# Nanobody designs against a Gar1-like small nucleolar RNP protein from Methanosarcinales

Target sequence: MKRLGTVVQVVAQQGLLVRGDNIKPDTSLRDLPRINSVVVDKSVKRIGKVNGVIGPVKSPYITIKVFGDVSGPELKKYLNEKVYVK

Starting binder, numbered sequentially rather than by an antibody scheme: QVQLVESGGGLVQAGGSLRLSCAASERISNFNFMGWFRQAPGKEREFVAAIIIRFDFTDYADSVKGRFTISRDNNKNTISLQMNSLKPEDTAVYYCAASKSSYTRWQYDTLAHWGQGTQVTVSS

Predicted starting complex, target first:
Amino acid sequence: MKRLGTVVQVVAQQGLLVRGDNIKPDTSLRDLPRINSVVVDKSVKRIGKVNGVIGPVKSPYITIKVFGDVSGPELKKYLNEKVYVK
Amino acid sequence: QVQLVESGGGLVQAGGSLRLSCAASERISNFNFMGWFRQAPGKEREFVAAIIIRFDFTDYADSVKGRFTISRDNNKNTISLQMNSLKPEDTAVYYCAASKSSYTRWQYDTLAHWGQGTQVTVSS
């Protein structure tokens, strides 16, 4: 598993916003988190898929589109938790 | 074609306030981000503030945190920048920007749409 970063925002039944901590300012487009990569928690439970990488170069954010079977209360527990790509 | 039009710039004394507005030609929800950048004479354009639209999440440059507030009005297709406690160092042309791209890294992103800019001048 490769670390993406820490969840900083949750939108119920839509997504997670992750503050990236493994993307350097000079990271090439090829080395950015790939759209549709499966995102998991520390227990390797599937949460959703990468939807994009946005924000300033030194403070990038990763957007996650969550799977439909992840409930709103369950999503909120990820706030301030680390997430990963398989 | 996306059009962005800034307004609200002007001359203000240090310690004063200004509110900038940016009108978009389409719905705010069509973008992945919208935000404000500025450029002072002889300097590179720098990030000021942005909204990551779907998450209603705001981010700010360290130099403006606590003084500037970005907001949006979906009914008017606008974003605004409330600038308080203005300093001479805030003097710049302020630009509105927006992007629909999934890979938008503001410092390097050539896919952003840009407004014409509005001058903000803060006198001592």

All structures and binding effects described here are computed, not measured.

Design 1. Under the binder changes Phe57 to Ser, Thr104 to Val and Arg105 to Gly, predicted affinity goes down. In CDR2, Ser57 gives up the ring's packing against target Val8, Gln9, Leu17 and Tyr61. In CDR3, Val104 keeps the backbone hydrogen bonds to target Val53 and Gly55 and adds contact with Ile54, while Gly105 loses arginine's contacts with Pro25, Leu32 and Val57. No single change can be blamed, and the starting binder remains the parent sequence.

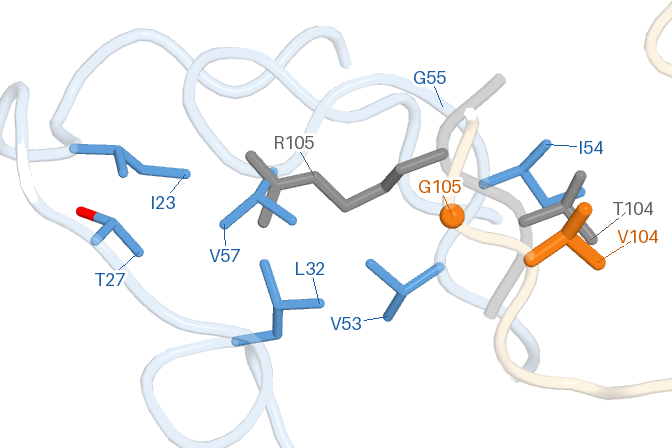
Thr104 to Val and Arg105 to Gly, with old side chains in gray, new ones in orange and target residues, including Leu32, Ile54 and Val57, in blue. The close-ups each come from a single predicted structure, whose polar contacts are dashed; a bond that most other predictions lack is treated as absent in the text.

Design 2. After Ile52 to Lys and Phe57 to Ile, the binder is expected to bind far more loosely. No reliable pose emerges. Binder Ile52, in CDR2, normally lies against target Leu17, Ile54 and Tyr61, a largely hydrophobic patch where a charge may be costly, though the second change could contribute. Both are dropped.

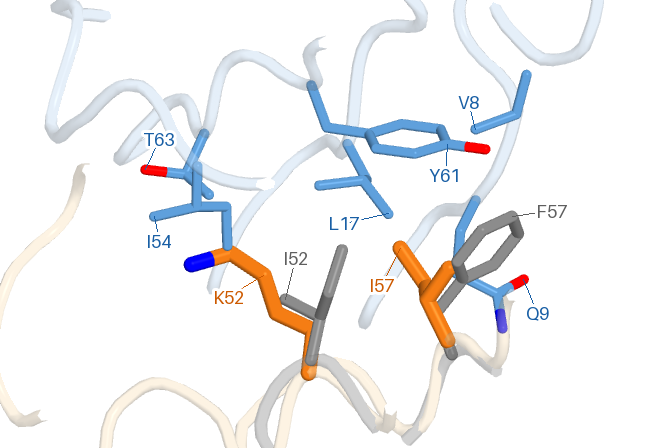
Ile52 to Lys and Phe57 to Ile, overlaid on the earlier pose near target Leu17, Ile54 and Tyr61.

Design 3. It seems that Arg105 to Ser, placed in the parent sequence, is inconsequential for predicted binding. Serine only grazes target Gly55 and Val57, so arginine's hydrogen bond to the Pro25 backbone and its packing against Leu32 and Val57 appear dispensable. The parent sequence stands.

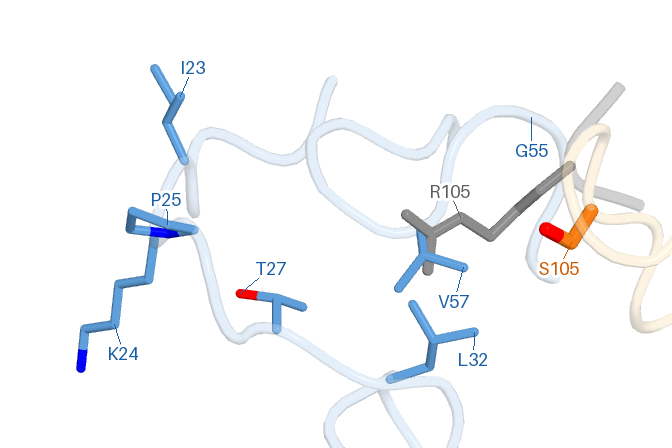
Arg105 to Ser near target Pro25, Leu32 and Val57.

Design 4. Arg54 to Tyr with Phe55 to Asp, both in CDR2, is predicted to destabilize the complex severely. The binder cannot be placed with confidence. Its Arg54 only brushes the target, but Phe55 nestles among target Gln9, Val11, Gly15, Leu16, Leu17 and Thr63, so a carboxylate replacing that ring is the likelier culprit. Neither change is kept.

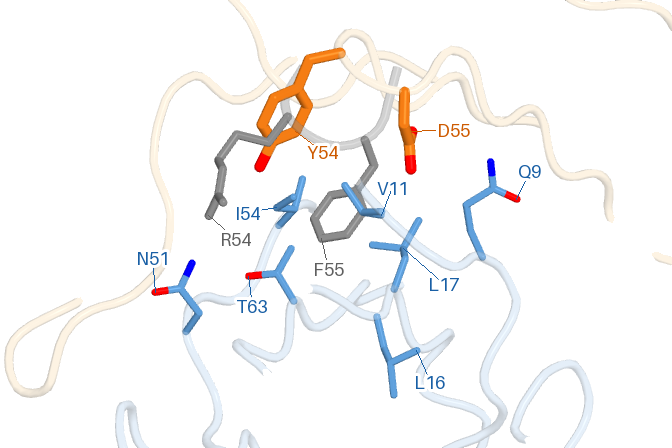
Arg54 to Tyr and Phe55 to Asp near target Gln9, Val11 and Leu17.

Design 5. The Phe57 to Lys form of the binder is predicted to grip the target more tightly. Of the ring's target partners, lysine retains only Leu17, and binder Ile52 loses its own contact with that residue. These thinner contacts do not explain the gain, but evidently position 57 need not be aromatic. This becomes the parent sequence.

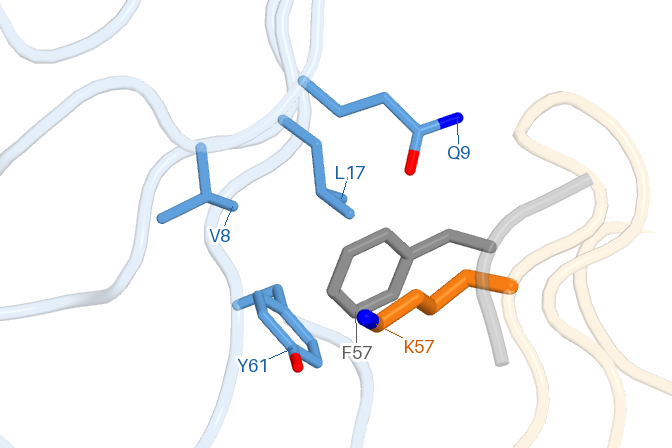
Phe57 to Lys beside target Val8, Gln9, Leu17 and Tyr61.

Design 6. Here Phe55 to Leu lowers predicted binding sharply. No dependable pose remains. Leucine is also hydrophobic, so the target surface around Val11, Leu16 and Leu17 probably needs the size and flat shape of the ring as well. Binder Phe55 stays.

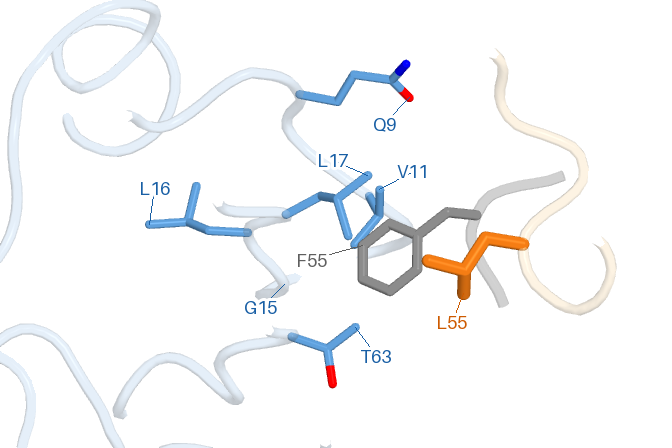
Phe55 to Leu among target Val11, Leu16, Leu17 and Thr63.

Design 7. Under Phe33 to Ala and Arg105 to Ser, predicted affinity goes up. Binder position 33, in CDR1, only skims target Ile54 before and after. Ser105 sheds arginine's hydrogen bonds, in this parent to the backbone of target Lys24 and Thr27, and binder Lys57 now sits near the like-charged target Arg19. None of this explains the gain. Ser105 alone made little difference earlier, which hints at Ala33, but that change is not tested alone. Both are carried forward.

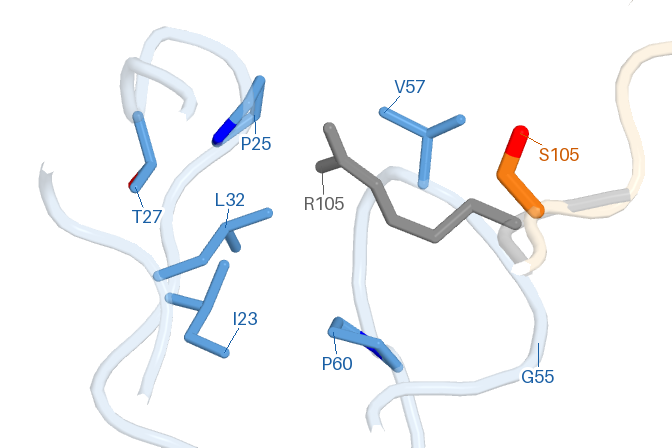
Arg105 to Ser near target Thr27, Leu32 and Val57.

Design 8. After Thr104 to Asn, the binder is expected to bind much more loosely. The backbone hydrogen bonds to target Val53 and Gly55 persist and asparagine adds contact with Ile54, so lost contacts are not the explanation. Threonine's beta branch may favor the extended backbone that pairs with this target strand, and a polar amide may suit Ile54 poorly. The change is discarded.

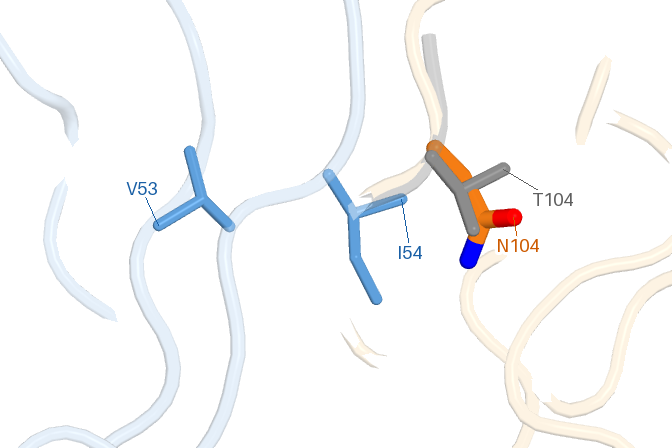
Thr104 to Asn beside target Val53 and Ile54.

Design 9. It seems that Asp59 to Glu, Thr104 to Gln and Ser105 to Lys are together strongly unfavorable to predicted binding. Binder Glu59, in CDR2, gains a hydrogen bond to target Tyr61, but Gln104 loses the backbone pairing with Val53 and Gly55, and Lys105 finds no lasting partner. The broken pairing plausibly matters most. The parent sequence is unchanged.

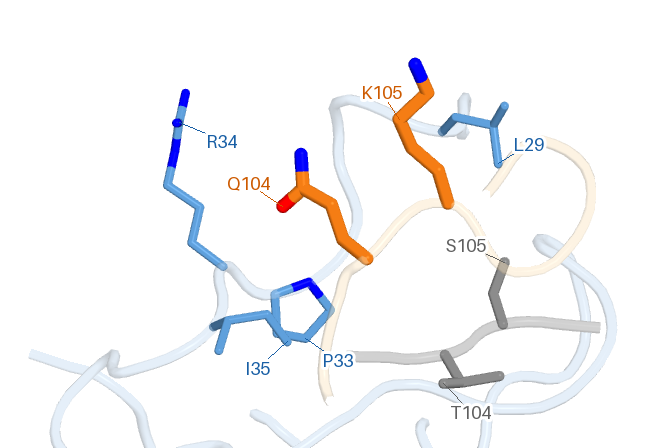
Thr104 to Gln and Ser105 to Lys near target Pro33, Arg34 and Ile35, with the old binder overlaid on the new pose.

Design 10. Ile52 to Phe is predicted to destabilize the complex greatly. The ring still meets target Ile54 and Tyr61 and also reaches Gly55, but binder Trp106 loses its backbone hydrogen bond to that glycine. The extra bulk may pry CDR3 away from the target, and Ile52 is retained.

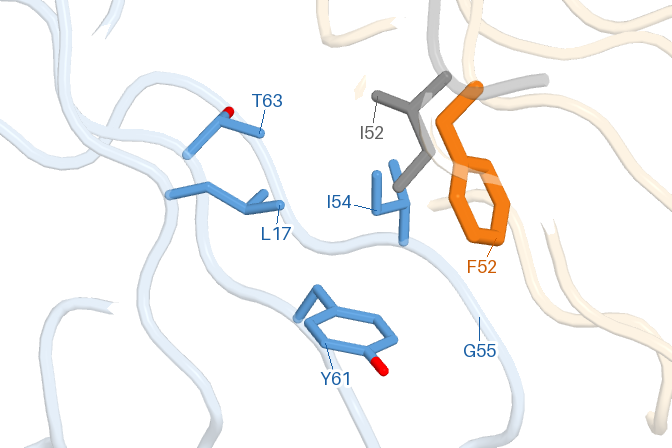
Ile52 to Phe against target Ile54, Gly55 and Tyr61.

Design 11. The Phe55 to Gly, Ser102 to Thr form is predicted to grip the target far less tightly. Its pose is uncertain. Binder Ser102, in CDR3, normally touches target Ile35 and hydrogen-bonds to the backbone of Asn51 and Val53. Threonine's effect there cannot be separated out, and given the leucine result, removing the ring at 55 could alone account for the drop. Neither change stays.

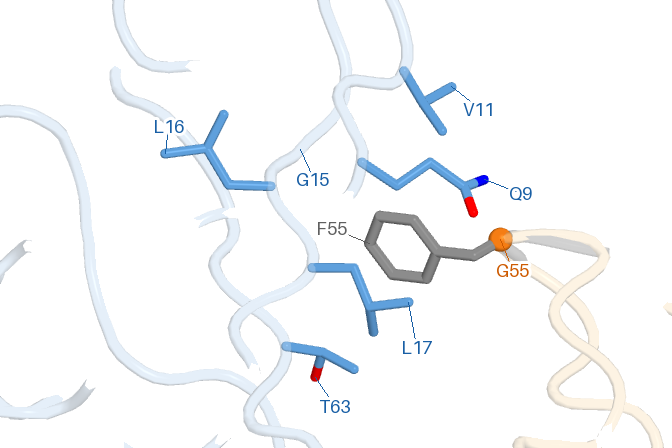
Phe55 to Gly, overlaid on the earlier pose among target Val11, Leu16 and Leu17.

Design 12. Here Asn32 to Asp with Phe55 to Glu lowers predicted binding steeply. Again no convincing pose forms. Binder Asn32, in CDR1, has only a glancing contact with target Ile54, so the likelier cause is trading the Phe55 ring for a charge on a mostly nonpolar surface. Both are set aside.

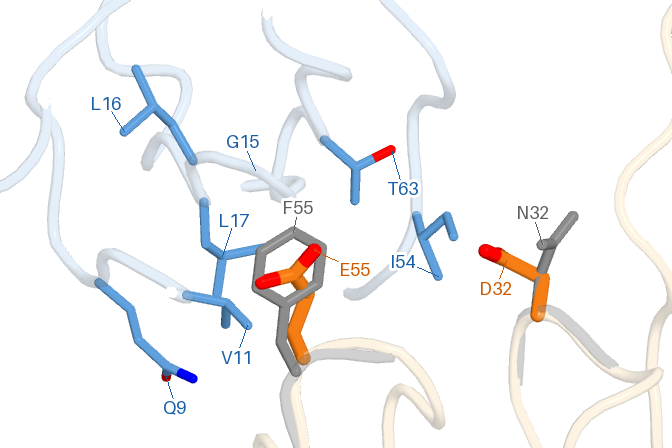
Asn32 to Asp and Phe55 to Glu, overlaid on the earlier pose near target Val11, Leu17 and Ile54.

Design 13. Under Ile52 to Leu, predicted affinity goes down. Leucine touches the same target residues, Ile54 and Tyr61, so the contacts do not explain the loss. The two side chains are isomers, which suggests that the position of the branch matters here. The parent sequence keeps Ile52.

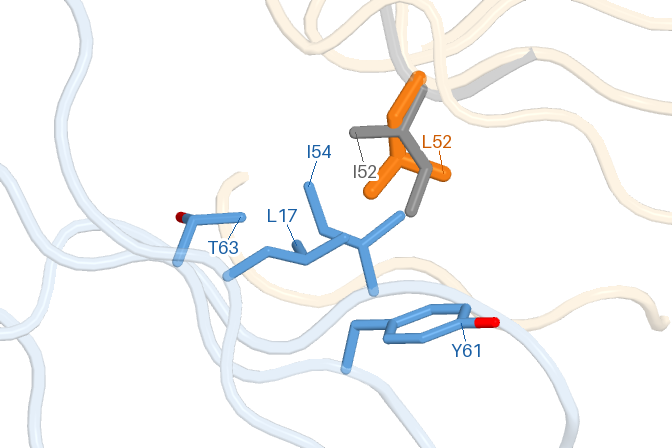
Ile52 to Leu against target Ile54 and Tyr61.

Design 14. After Ser102 to Asn and Thr104 to Leu, the binder is predicted to bind more loosely. Both residues keep their backbone pairing, and Leu104 reaches target Ile54, but Asn102 loses touch with Ile35 and Asn51. Neighboring binder Tyr103 trades its hydrogen bonds to the backbone of target Pro33 and Ile35 for one to Leu29. Either change could cause this shift, and neither is adopted.

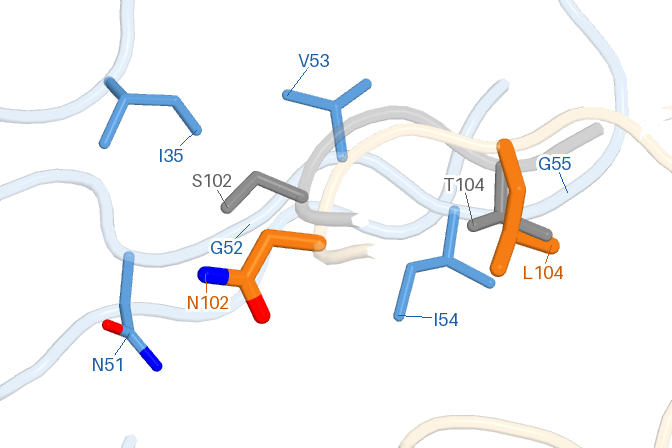
Ser102 to Asn and Thr104 to Leu along target Ile35, Asn51, Val53 and Ile54.

Design 15. It seems that Ser102 to Arg is inconsequential for predicted binding. Arginine loses the hydrogen bond to target Asn51 but preserves the Ile35 contact and the backbone bond to Val53, so the site appears to have room for a long side chain. The parent sequence stays as it is.

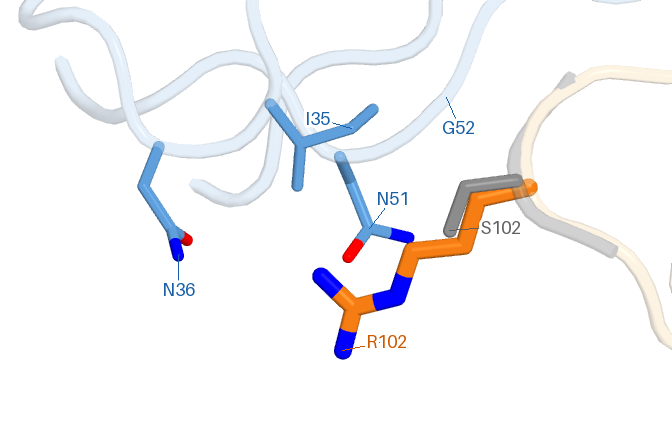
Ser102 to Arg near target Ile35, Asn36 and Asn51.

Design 16. Ser102 to Arg, Tyr108 to Pro and Thr110 to Ser together are predicted to stabilize the complex. Binder Arg102 now rests against target Asn51 as well as Ile35, while CDR3 positions 108 and 110 make no persistent contact before or after. Since Arg102 alone is predicted to be neutral, the gain seems to need at least one of the other changes, perhaps through proline restricting the loop's shape. All three enter the parent sequence.

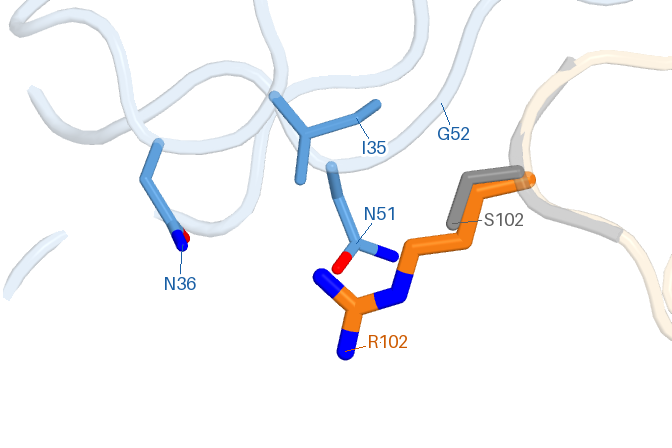
Ser102 to Arg beside target Ile35, Asn51 and Gly52.

Design 17. The Asp56 to Ser, Thr104 to Val, Gln107 to Leu form is predicted to grip the target about as tightly. Binder position 56 stays clear of the target, and Leu107 leans on target Val57 as glutamine does. Val104, beta-branched like threonine, preserves the backbone pairing and the contact with target Ile54. These changes are not carried forward.

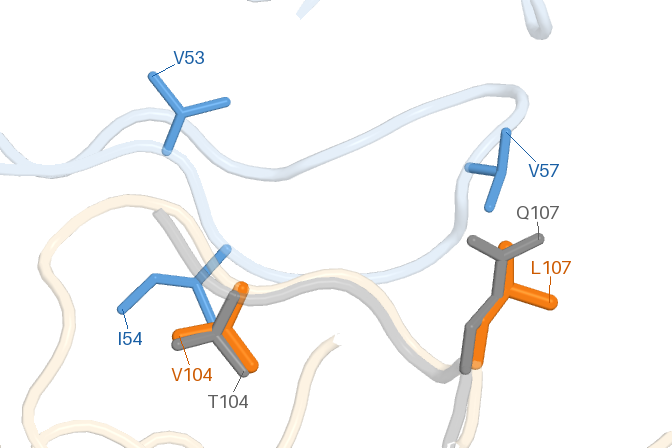
Thr104 to Val and Gln107 to Leu near target Val53, Ile54 and Val57.

The best binder overall is design 16, which has a confidently modelled interface and is predicted to bind far better than the start. It carries Phe33 to Ala, Phe57 to Lys, Ser102 to Arg, Arg105 to Ser, Tyr108 to Pro and Thr110 to Ser.

Final sequence: QVQLVESGGGLVQAGGSLRLSCAASERISNFNAMGWFRQAPGKEREFVAAIIIRFDKTDYADSVKGRFTISRDNNKNTISLQMNSLKPEDTAVYYCAASKSRYTSWQPDSLAHWGQGTQVTVSS

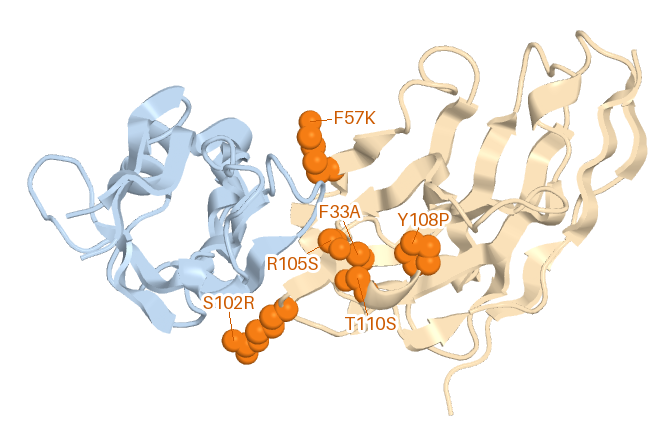
The final complex, with the target in pale blue, the binder in pale orange and the changed side chains as orange spheres.

The predictions favor a binder that holds this target in two ways. In CDR2, Phe55 covers the target patch around Val11, Leu16 and Leu17, and Ile52 fits against Ile54 and Tyr61. In CDR3, the backbone of residues 102, 104 and 106 pairs with target Val53 and Gly55, best supported by threonine, or perhaps valine, at 104. Binder Tyr103 lies against target Leu32, Ile35 and Val53, and Trp106 against Ile54, Gly55 and Pro56, though neither aromatic is tested by substitution.

Around this core, the predictions favor lysine over phenylalanine at binder position 57, accept serine or arginine at 102 and serine at 105, and favor Ala33, Pro108 and Ser110 only as parts of combined changes. They argue against replacing the ring at 55, altering the size or branching at 52, and placing an amide side chain at 104.